Researcher: How does this 71-residue minibinder sit on its target, a GCN5 family acetyltransferase from Actinomycetes?

Target sequence: MNELGEILRGAATGAFPAVDGGWERIPMWRDGVEGVVAFTGHAFLAVGADASDADIDALGADGFGGASNPRLVSALAGRGWIDALDLVLVARGAGGEPALQPRSDLRNHPRAEHATSVRSEVRTFGYAAHDDHTLVTLSSGLAGLPEIGIETDPAHAHSGTEVVRRALTLVPEGEVVVAACAPGNARAVRAFLGAGFEPVASVQLWRPDRA

Starting design: GVDPKELKKWLKDDLEELKEFPALKEDAKEFDKILDELDINSPTYFDDILEKIKGLPQSFKYLVESYIMFN

This is the structural model for those sequences.
Amino acid sequence: MNELGEILRGAATGAFPAVDGGWERIPMWRDGVEGVVAFTGHAFLAVGADASDADIDALGADGFGGASNPRLVSALAGRGWIDALDLVLVARGAGGEPALQPRSDLRNHPRAEHATSVRSEVRTFGYAAHDDHTLVTLSSGLAGLPEIGIETDPAHAHSGTEVVRRALTLVPEGEVVVAACAPGNARAVRAFLGAGFEPVASVQLWRPDRA
Amino acid sequence: GVDPKELKKWLKDDLEELKEFPALKEDAKEFDKILDELDINSPTYFDDILEKIKGLPQSFKYLVESYIMFN
């Protein structure tokens, strides 16, 4: 368990980083992926050693939005790829009998391919084999924690909240699980909130190319 | 919405800083030159910027969009 994982577990119980206006460096949890995880008043940066703390300070990093400043992200990403800014939410697994079935036939869905680009061990789940309207991804995601992603068809009978509740059965009871989605994606945010997720932070990831 | 003159000023300030980073230095100079060449009074100025920087690192598109979407 890396430091960020322990922090996110704490946040799931209401224990947040101190509001001190600071930032701190944390270990990267996936090779070739850097990022910022920002809580109110404190930010964590997973950045390679070739970018010194002094350089990051000079870019204006702080715990009140400075660590997420687009100029800072651009400089650290360099020629690399930058992912979208996401809201981070946490919940606990429900465990028990899985309420979704493996759907490895969906592994080439664009949502599953995007998850694979920044996460590891991505597995795909859904309803019955004929149901192409619902996709759940489960991965080793932010900080190496279990991470759930969903894709639903708004015209479909299954509510997003119900899909998320079923996805929580895929995670052992009590285990902290993360979700990330665009903060403007109201449907996804409502689905996660309705299933018991709580917002805790923001995240932005990039694949650096500074050479 | 965003005033083109303010956007240009913000981008120029950012590009001056980004020129200090080796991975972006030459492309930041090219973007700076693009900003000097574009017609700021064009009704499609923001789209003109994004089109001209398509061949440059994604970092510059990200930077432009961050200003346009939040102002």
């Amino acid at each position: 368990m890396n430091e960020l994982g322990e922090i996110l577990r704490g946040a799931a119980t209401g224990a947040f980083p101190a509001v001190d206006g600071g930032w701190e460096r944390i270990p990267m949890w996936r090779d070739g992926v850097e990022g910022v995880v920002a809580f109110t008043g404190h930010a964590f940066l997973a950045v390679g050693a070739d970018a010194s703390d002094a350089d990051i300070d000079a870019l204006g990093a702080d715990g009140f939005g400075g660590a997420s400043n687009p100029r800072l992200v651009s400089a650290l990403a360099g020629r690399g790829w930058i992912d979208a800014l996401d809201l981070v939410l946490v919940a606990r697994g429900a465990g028990g009998e899985p309420a979704l079935q493996p759907r490895s036939d969906l592994r080439n869905h664009p949502r599953a391919e995007h998850a694979t680009s920044v996460r590891s061990e991505v597995r795909t789940f859904g309803y019955a084999a004929h149901d192409d309207h619902t996709l759940v991804t489960l991965s080793s995601g932010l900080a190496g924690l279990p991470e759930i992603g969903i894709e639903t068809d708004p015209a479909h009978a299954h509510s997003g909240t119900e899909v998320v509740r079923r996805a929580l059965t895929l995670v052992p009871e009590g285990e902290v699980v993360v979700a990330a989605c665009a903060p403007g994606n109201a449907r996804a945010v409502r689905a996660f909130l309705g299933a018991g997720f709580e917002p805790v932070a923001s995240v932005q990831l990039w694949r650096p190319d500074r050479a | 919405g965003v005033d083109p003159k303010e956007l240009k000023k913000w981008l120029k300030d950012d590009l001056e800083e980004l020129k200090e980073f080796p991975a972006l230095k030459e492309d930041a100079k090219e973007f700076d030159k693009i900003l000097d060449e574009l017609d700021i009074n064009s009704p499609t100025y923001f789209d003109d910027i994004l089109e001209k920087i398509k061949g440059l690192p994604q970092s510059f598109k990200y930077l432009v969009e961050s200003y346009i979407m939040f102002n």

Modeller: Every structure and outcome here comes from computational prediction, with nothing measured in a laboratory. The binder's fourth helix lays Q58, S59, Y62, L63 and S66 across a target surface that includes P70, V73, S74, W81 and I82. From its first helix, D14 and E17 form salt bridges with target R71. The following loop meets target L59, A75 and G78, and binder D27 pairs with target R79.

Researcher: The first trial is D14→Q + Y62→S. What happens?

Modeller: Binder D14 pairs with target R71, while Y62 rests against target P70, V73 and I82 and hydrogen-bonds to Q204. The pair is expected to reduce affinity sharply relative to the parent, meaning the best design so far. No reliable binding pose emerges. Losing the charge, the ring or both could be responsible.

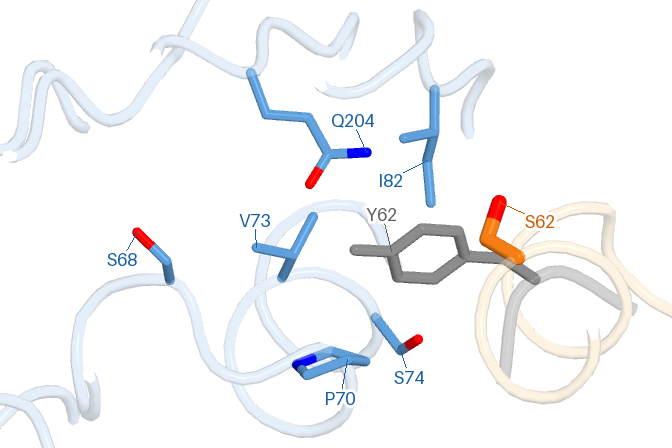
Y62→S near target P70, V73, I82 and Q204, with the old side chain gray, the new one orange and target residues blue. Here and below, any dashes link polar atoms that lie close in one sampled model; only those that persist from model to model count as bonds in the text.

Researcher: What about Y62→I alone, at that same patch?

Modeller: This too is expected to reduce affinity greatly, and the binder's placement becomes uncertain. Isoleucine is hydrophobic, but its short, branched shape probably cannot cover the surface as a flat ring does.

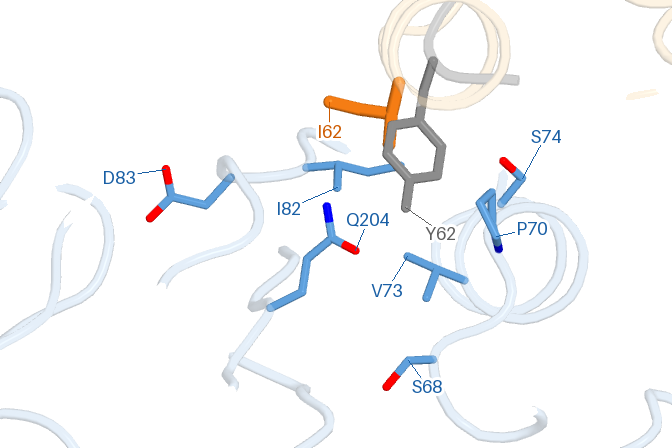
Y62→I beside target P70, V73, I82 and Q204.

Researcher: And Y62→W, exchanging that tyrosine for a larger aromatic?

Modeller: Tryptophan is expected to reduce affinity, though less severely than isoleucine. Its contacts cannot be assigned with confidence. An aromatic face may preserve some of the fit, while the double ring may be too bulky.

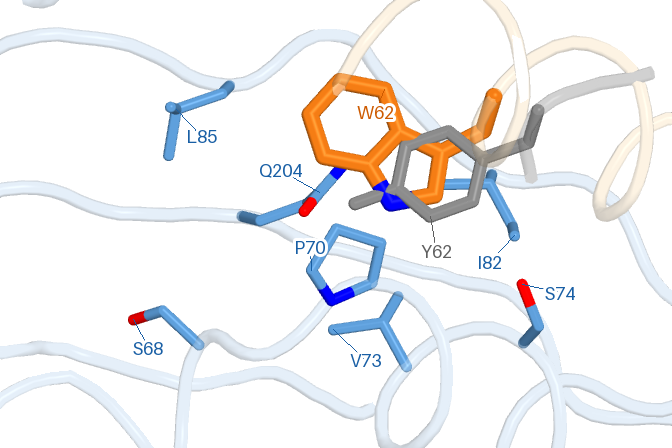
Y62→W with target P70, V73, I82, L85 and Q204.

Researcher: How does L24→E + S59→Y fare?

Modeller: Binder L24 touches target G78, and S59 hydrogen-bonds to target S74 and the backbone of G78. Together the mutations are expected to reduce affinity substantially, leaving no dependable pose. Tyrosine may crowd a close approach, or glutamate may bury a charge; this trial cannot separate them.

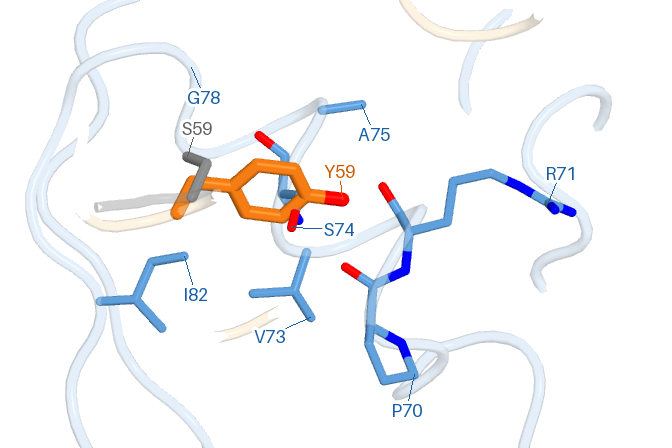
S59→Y overlaid on the parent's pose, near target S74, A75, G78 and I82.

Researcher: What comes of Q58→D + L63→F?

Modeller: Binder Q58 lies against target W81 and I82, hydrogen-bonding to the latter's backbone, and L63 touches target P70. The combination is expected to reduce affinity, and the docking is unclear. Aspartate is shorter and lacks glutamine's hydrogen-bond donor, while phenylalanine needs more room, so either could contribute.

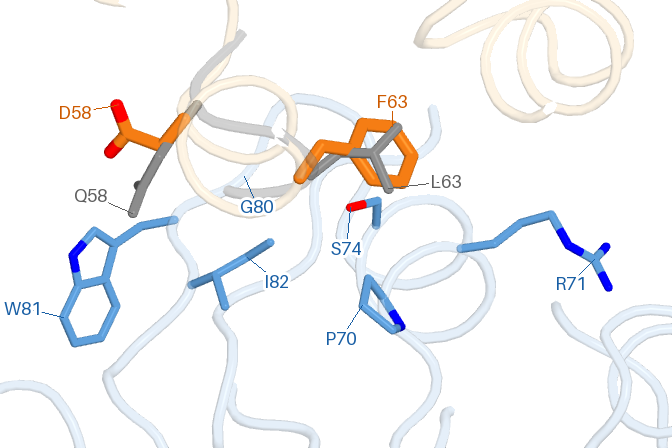
Q58→D + L63→F among target P70, S74, W81 and I82.

Researcher: D14→A removes a salt bridge to target R71. What is the effect?

Modeller: Affinity is expected to stay about the same, so the parent is retained. Alanine still touches R71, and binder L63 gains contact with that arginine as E17 stops nestling against it. This salt bridge seems dispensable here, which points suspicion toward Y62→S in the first trial.

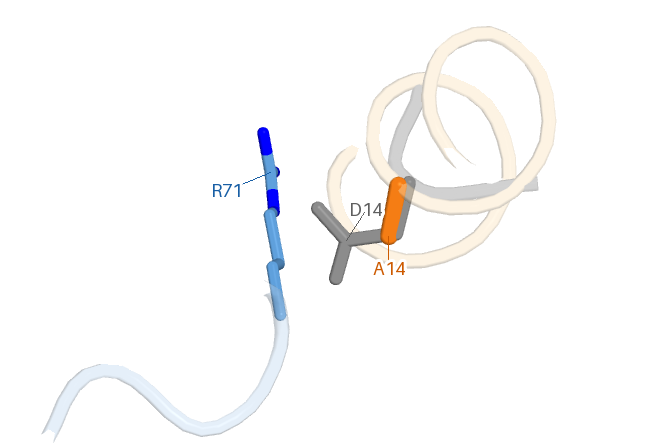
D14→A next to target R71.

Researcher: And A23→S, where the binder's loop meets target R210?

Modeller: Little change in affinity is expected, and the mutation is not kept. Serine maintains the R210 contact, suggesting that either small side chain fits and the hydroxyl adds little.

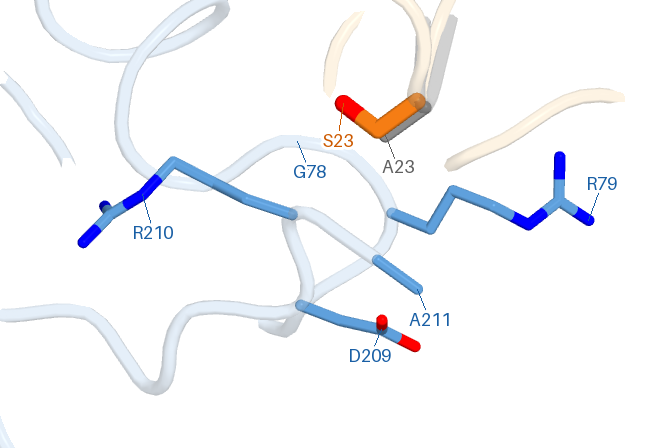
A23→S near target R79, D209 and R210.

Researcher: Next door, what does L24→F do?

Modeller: Replacing the leucine that touches target G78 is expected to reduce affinity drastically. No trustworthy pose remains. Because glycine has no side chain, the binder approaches the target's backbone here, and a rigid ring may not fit.

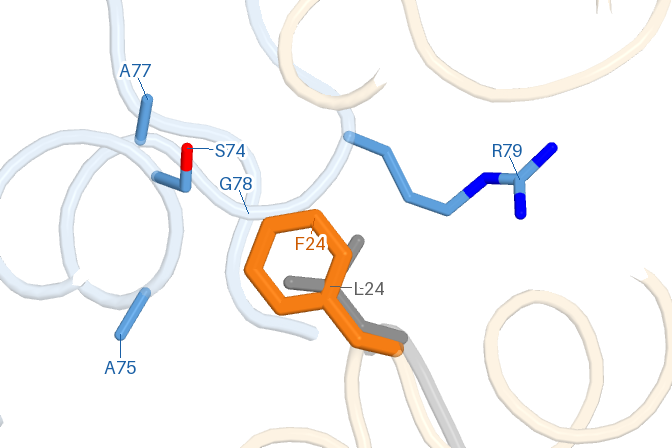
L24→F superimposed on the parent's pose, beside target A75, G78 and R79.

Researcher: How about Y62→M, replacing the ring over target P70, V73 and I82?

Modeller: Methionine is expected to reduce affinity by a wide margin, with no settled placement. Even a long, adaptable hydrophobic chain appears to be a poor substitute for a ring.

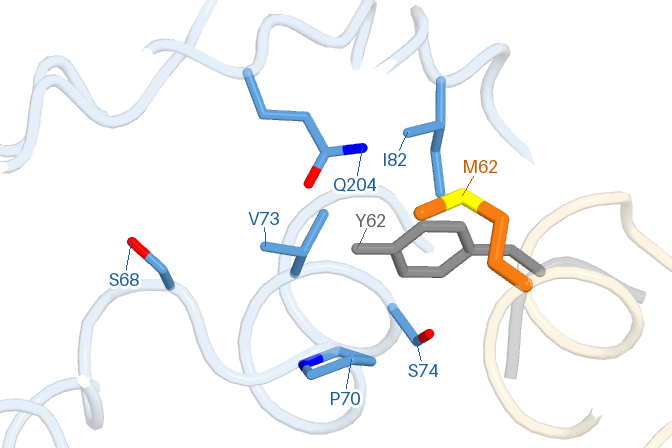
Y62→M facing target P70, V73, I82 and Q204.

Researcher: What happens with E17→V + S66→T?

Modeller: Binder E17 forms a salt bridge with target R71, and S66 touches target P70. This pair is expected to enhance affinity greatly and becomes the parent. V17 lies against R71 without the charge pairing, T66 stays on P70, and binder Y67 now reaches P70 too. Added nonpolar surface may suit the proline ring and the arginine's hydrocarbon stem, but neither mutation can be credited alone.

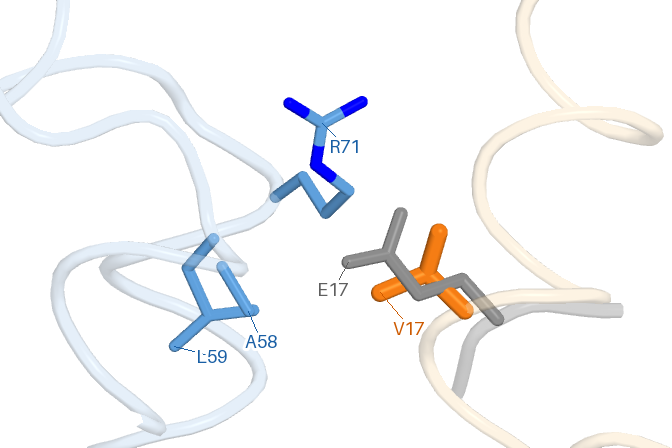
E17→V beside target A58, L59 and R71.

Researcher: On that parent, what does S59→L do?

Modeller: The serine hydrogen-bonds to target S74 through its own backbone and also bonds to the backbone of target G78. Leucine is expected to reduce affinity steeply, and the pose is unresolved. As with the earlier tyrosine, a larger side chain probably cannot fit this close, polar contact.

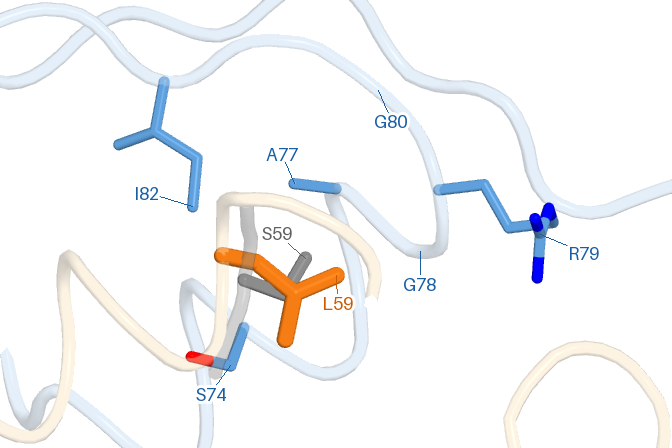
S59→L placed on the parent's pose, among target S74, G78, G80 and I82.

Researcher: And D27→W + L63→G?

Modeller: Binder D27 pairs with target R79, and L63 leans on target P70. Changing both is expected to reduce affinity severely, without a credible docking. The salt bridge is no longer possible, and glycine removes packing surface and may loosen the helix. Their shares are unknown.

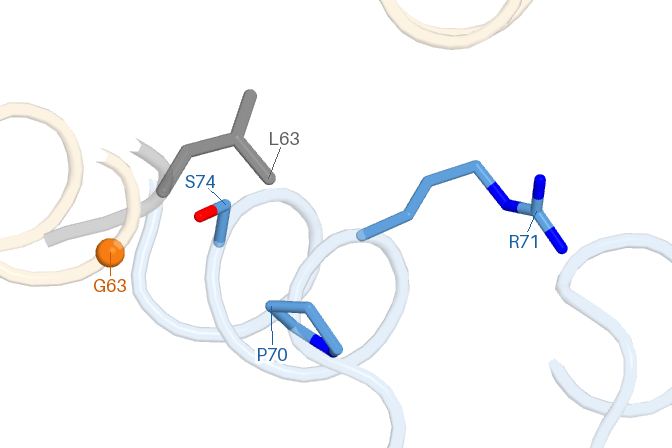
L63→G overlaid on the parent's pose, near target P70, R71 and S74.

Researcher: What about Y62→H, given tyrosine's hydrophobic contacts and its hydrogen bond to target Q204?

Modeller: Histidine is expected to leave affinity essentially unchanged, so tyrosine stays. H62 covers target P70, V73 and I82 but loses Q204. Relative to the parent, binder Q58 gains contact with target I82, and S59 gains a hydrogen bond to the backbone of target S74. A modestly sized aromatic ring seems more important than the Q204 bond, although the other replacements were made on the earlier parent.

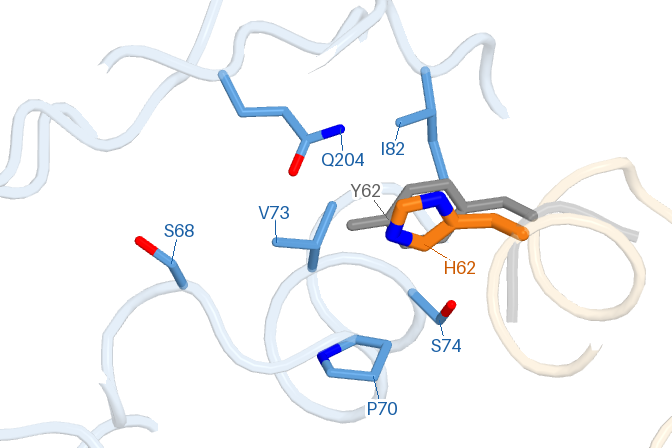
Y62→H with target P70, V73, I82 and Q204.

Researcher: Binder F60 makes no consistent contact with the target. How does F60→M fare?

Modeller: It is expected to enhance affinity, and joins V17 and T66 in the parent. Methionine has no lasting target contact either, but binder L63 gains contact with target S74, and Q58 picks up the I82 contact also seen at the start. The fourth helix may settle differently, though the contacts do not establish why.

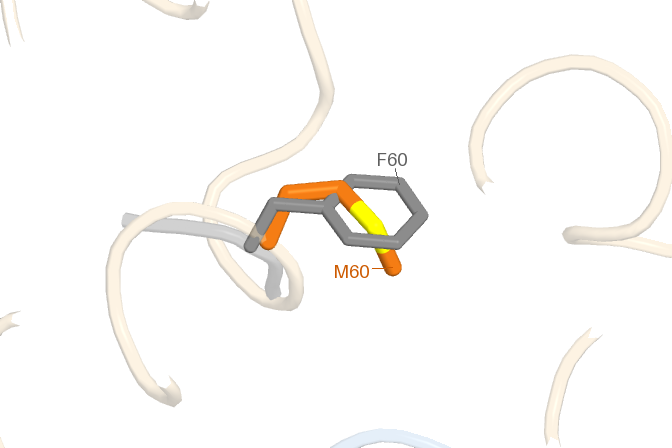
F60→M, with no target residue near enough to be drawn.

Researcher: What follows from F21→A?

Modeller: In the parent, this loop phenylalanine spans target D55, L59 and A75. Trimming it is expected to reduce affinity. Alanine makes no persistent contact, presumably because a methyl group cannot reach the surface the ring covers.

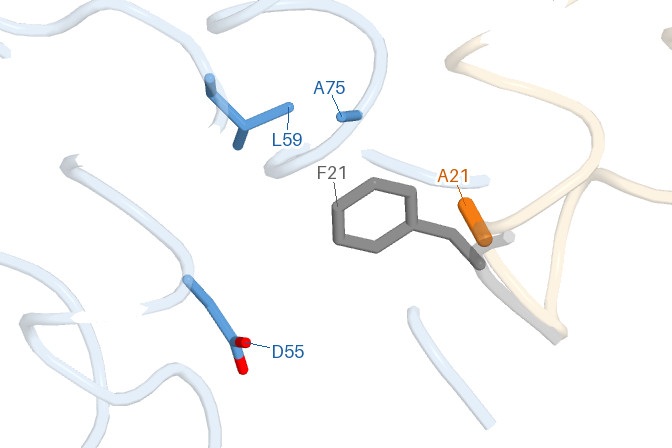
F21→A opposite target D55, L59 and A75.

Researcher: And V17→T, where valine rests against target R71?

Modeller: No appreciable shift in affinity is expected, and valine is retained. Threonine still touches R71. Their similar branched shapes suggest that this position tolerates a hydroxyl when the fit is preserved.

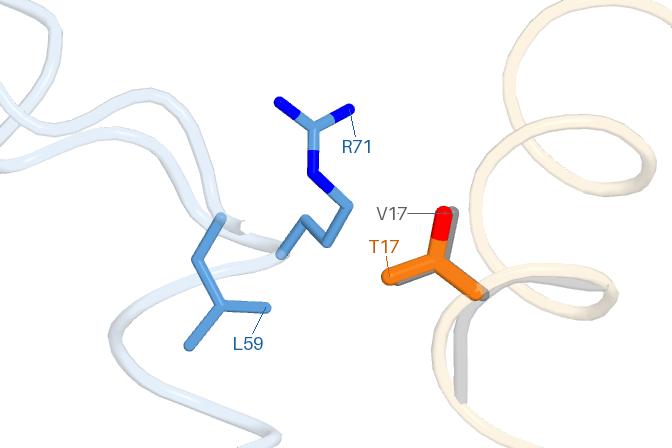
V17→T near target L59 and R71.

Researcher: How does V17→Q + D27→K turn out?

Modeller: Binder V17 touches target R71, while D27 forms the salt bridge with target R79. These mutations are expected to reduce affinity strongly, leaving the arrangement uncertain. Lysine could repel R79, but glutamine also changes the shape at position 17, so the charge reversal is not isolated.

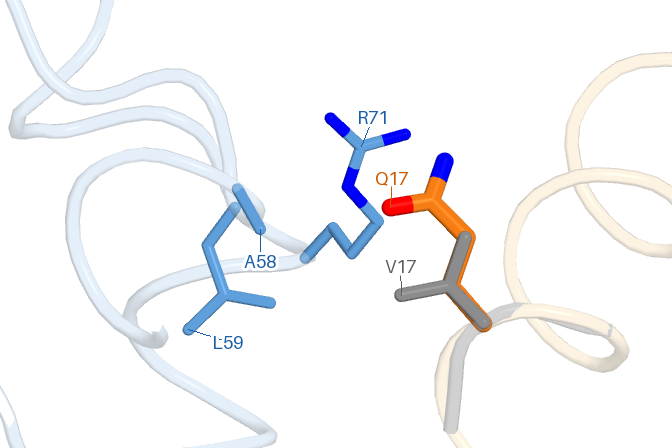
V17→Q superimposed on the parent's pose, beside target A58, L59 and R71.

Researcher: What about Q58→S + L63→K?

Modeller: Binder Q58 contacts target W81 and bonds to the I82 backbone, and L63 now touches target P70 and S74. The pair is expected to reduce affinity greatly, and no convincing pose results. Serine may be too short for that bond, and lysine may bring charge onto a largely nonpolar patch.

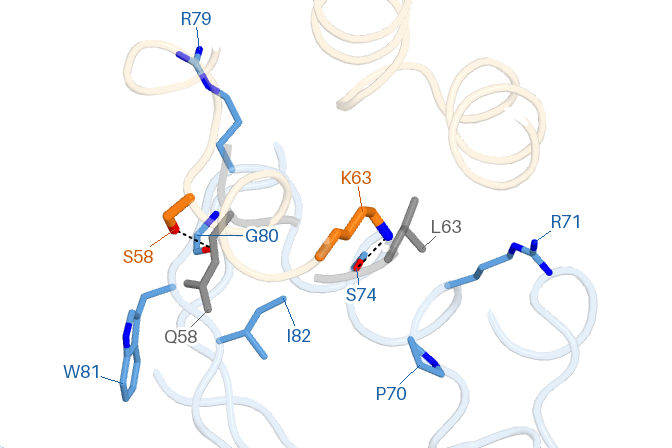
Q58→S + L63→K among target P70, S74, W81 and I82.

Researcher: Which design comes out best overall?

Modeller: The one carrying E17→V + F60→M + S66→T. Its interface is confidently predicted, and together the mutations are expected to enhance affinity greatly over the start.

Final design: GVDPKELKKWLKDDLEVLKEFPALKEDAKEFDKILDELDINSPTYFDDILEKIKGLPQSMKYLVETYIMFN

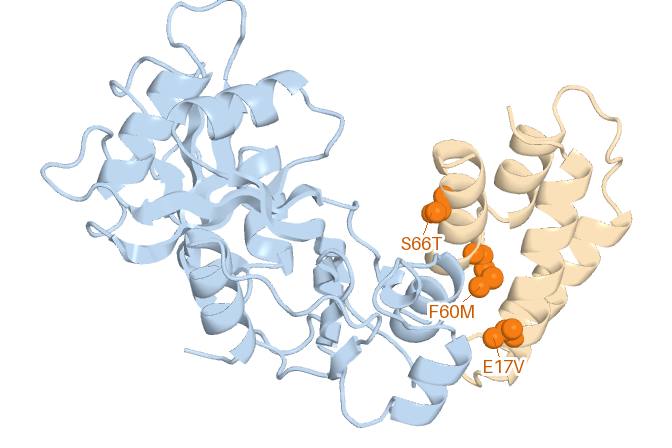
The whole final complex, with the target pale blue, the binder pale orange and side chains that differ from the start as orange spheres.

Researcher: What does this target want from a binder?

Modeller: The predictions favor a closely fitted fourth helix, with a moderate aromatic ring, tyrosine or histidine, at binder position 62 over target P70, V73 and I82, and a small serine at 59 beside target S74 and G78. In the binder's loop, they favor phenylalanine at 21 and leucine at 24. Valine at 17 against target R71 and threonine at 66 against target P70 are favored as a pair, with threonine also tolerated at 17. Methionine is preferred at 60, outside the direct contacts.

Binder Q58, L63 and the acidic D27 facing target R79 look worth keeping, although that evidence comes only from paired mutations. Positions 14 and 23 appear more forgiving. The predictions argue against nonaromatic or oversized side chains at 62, added bulk at 24 or 59, and stripping the ring from 21.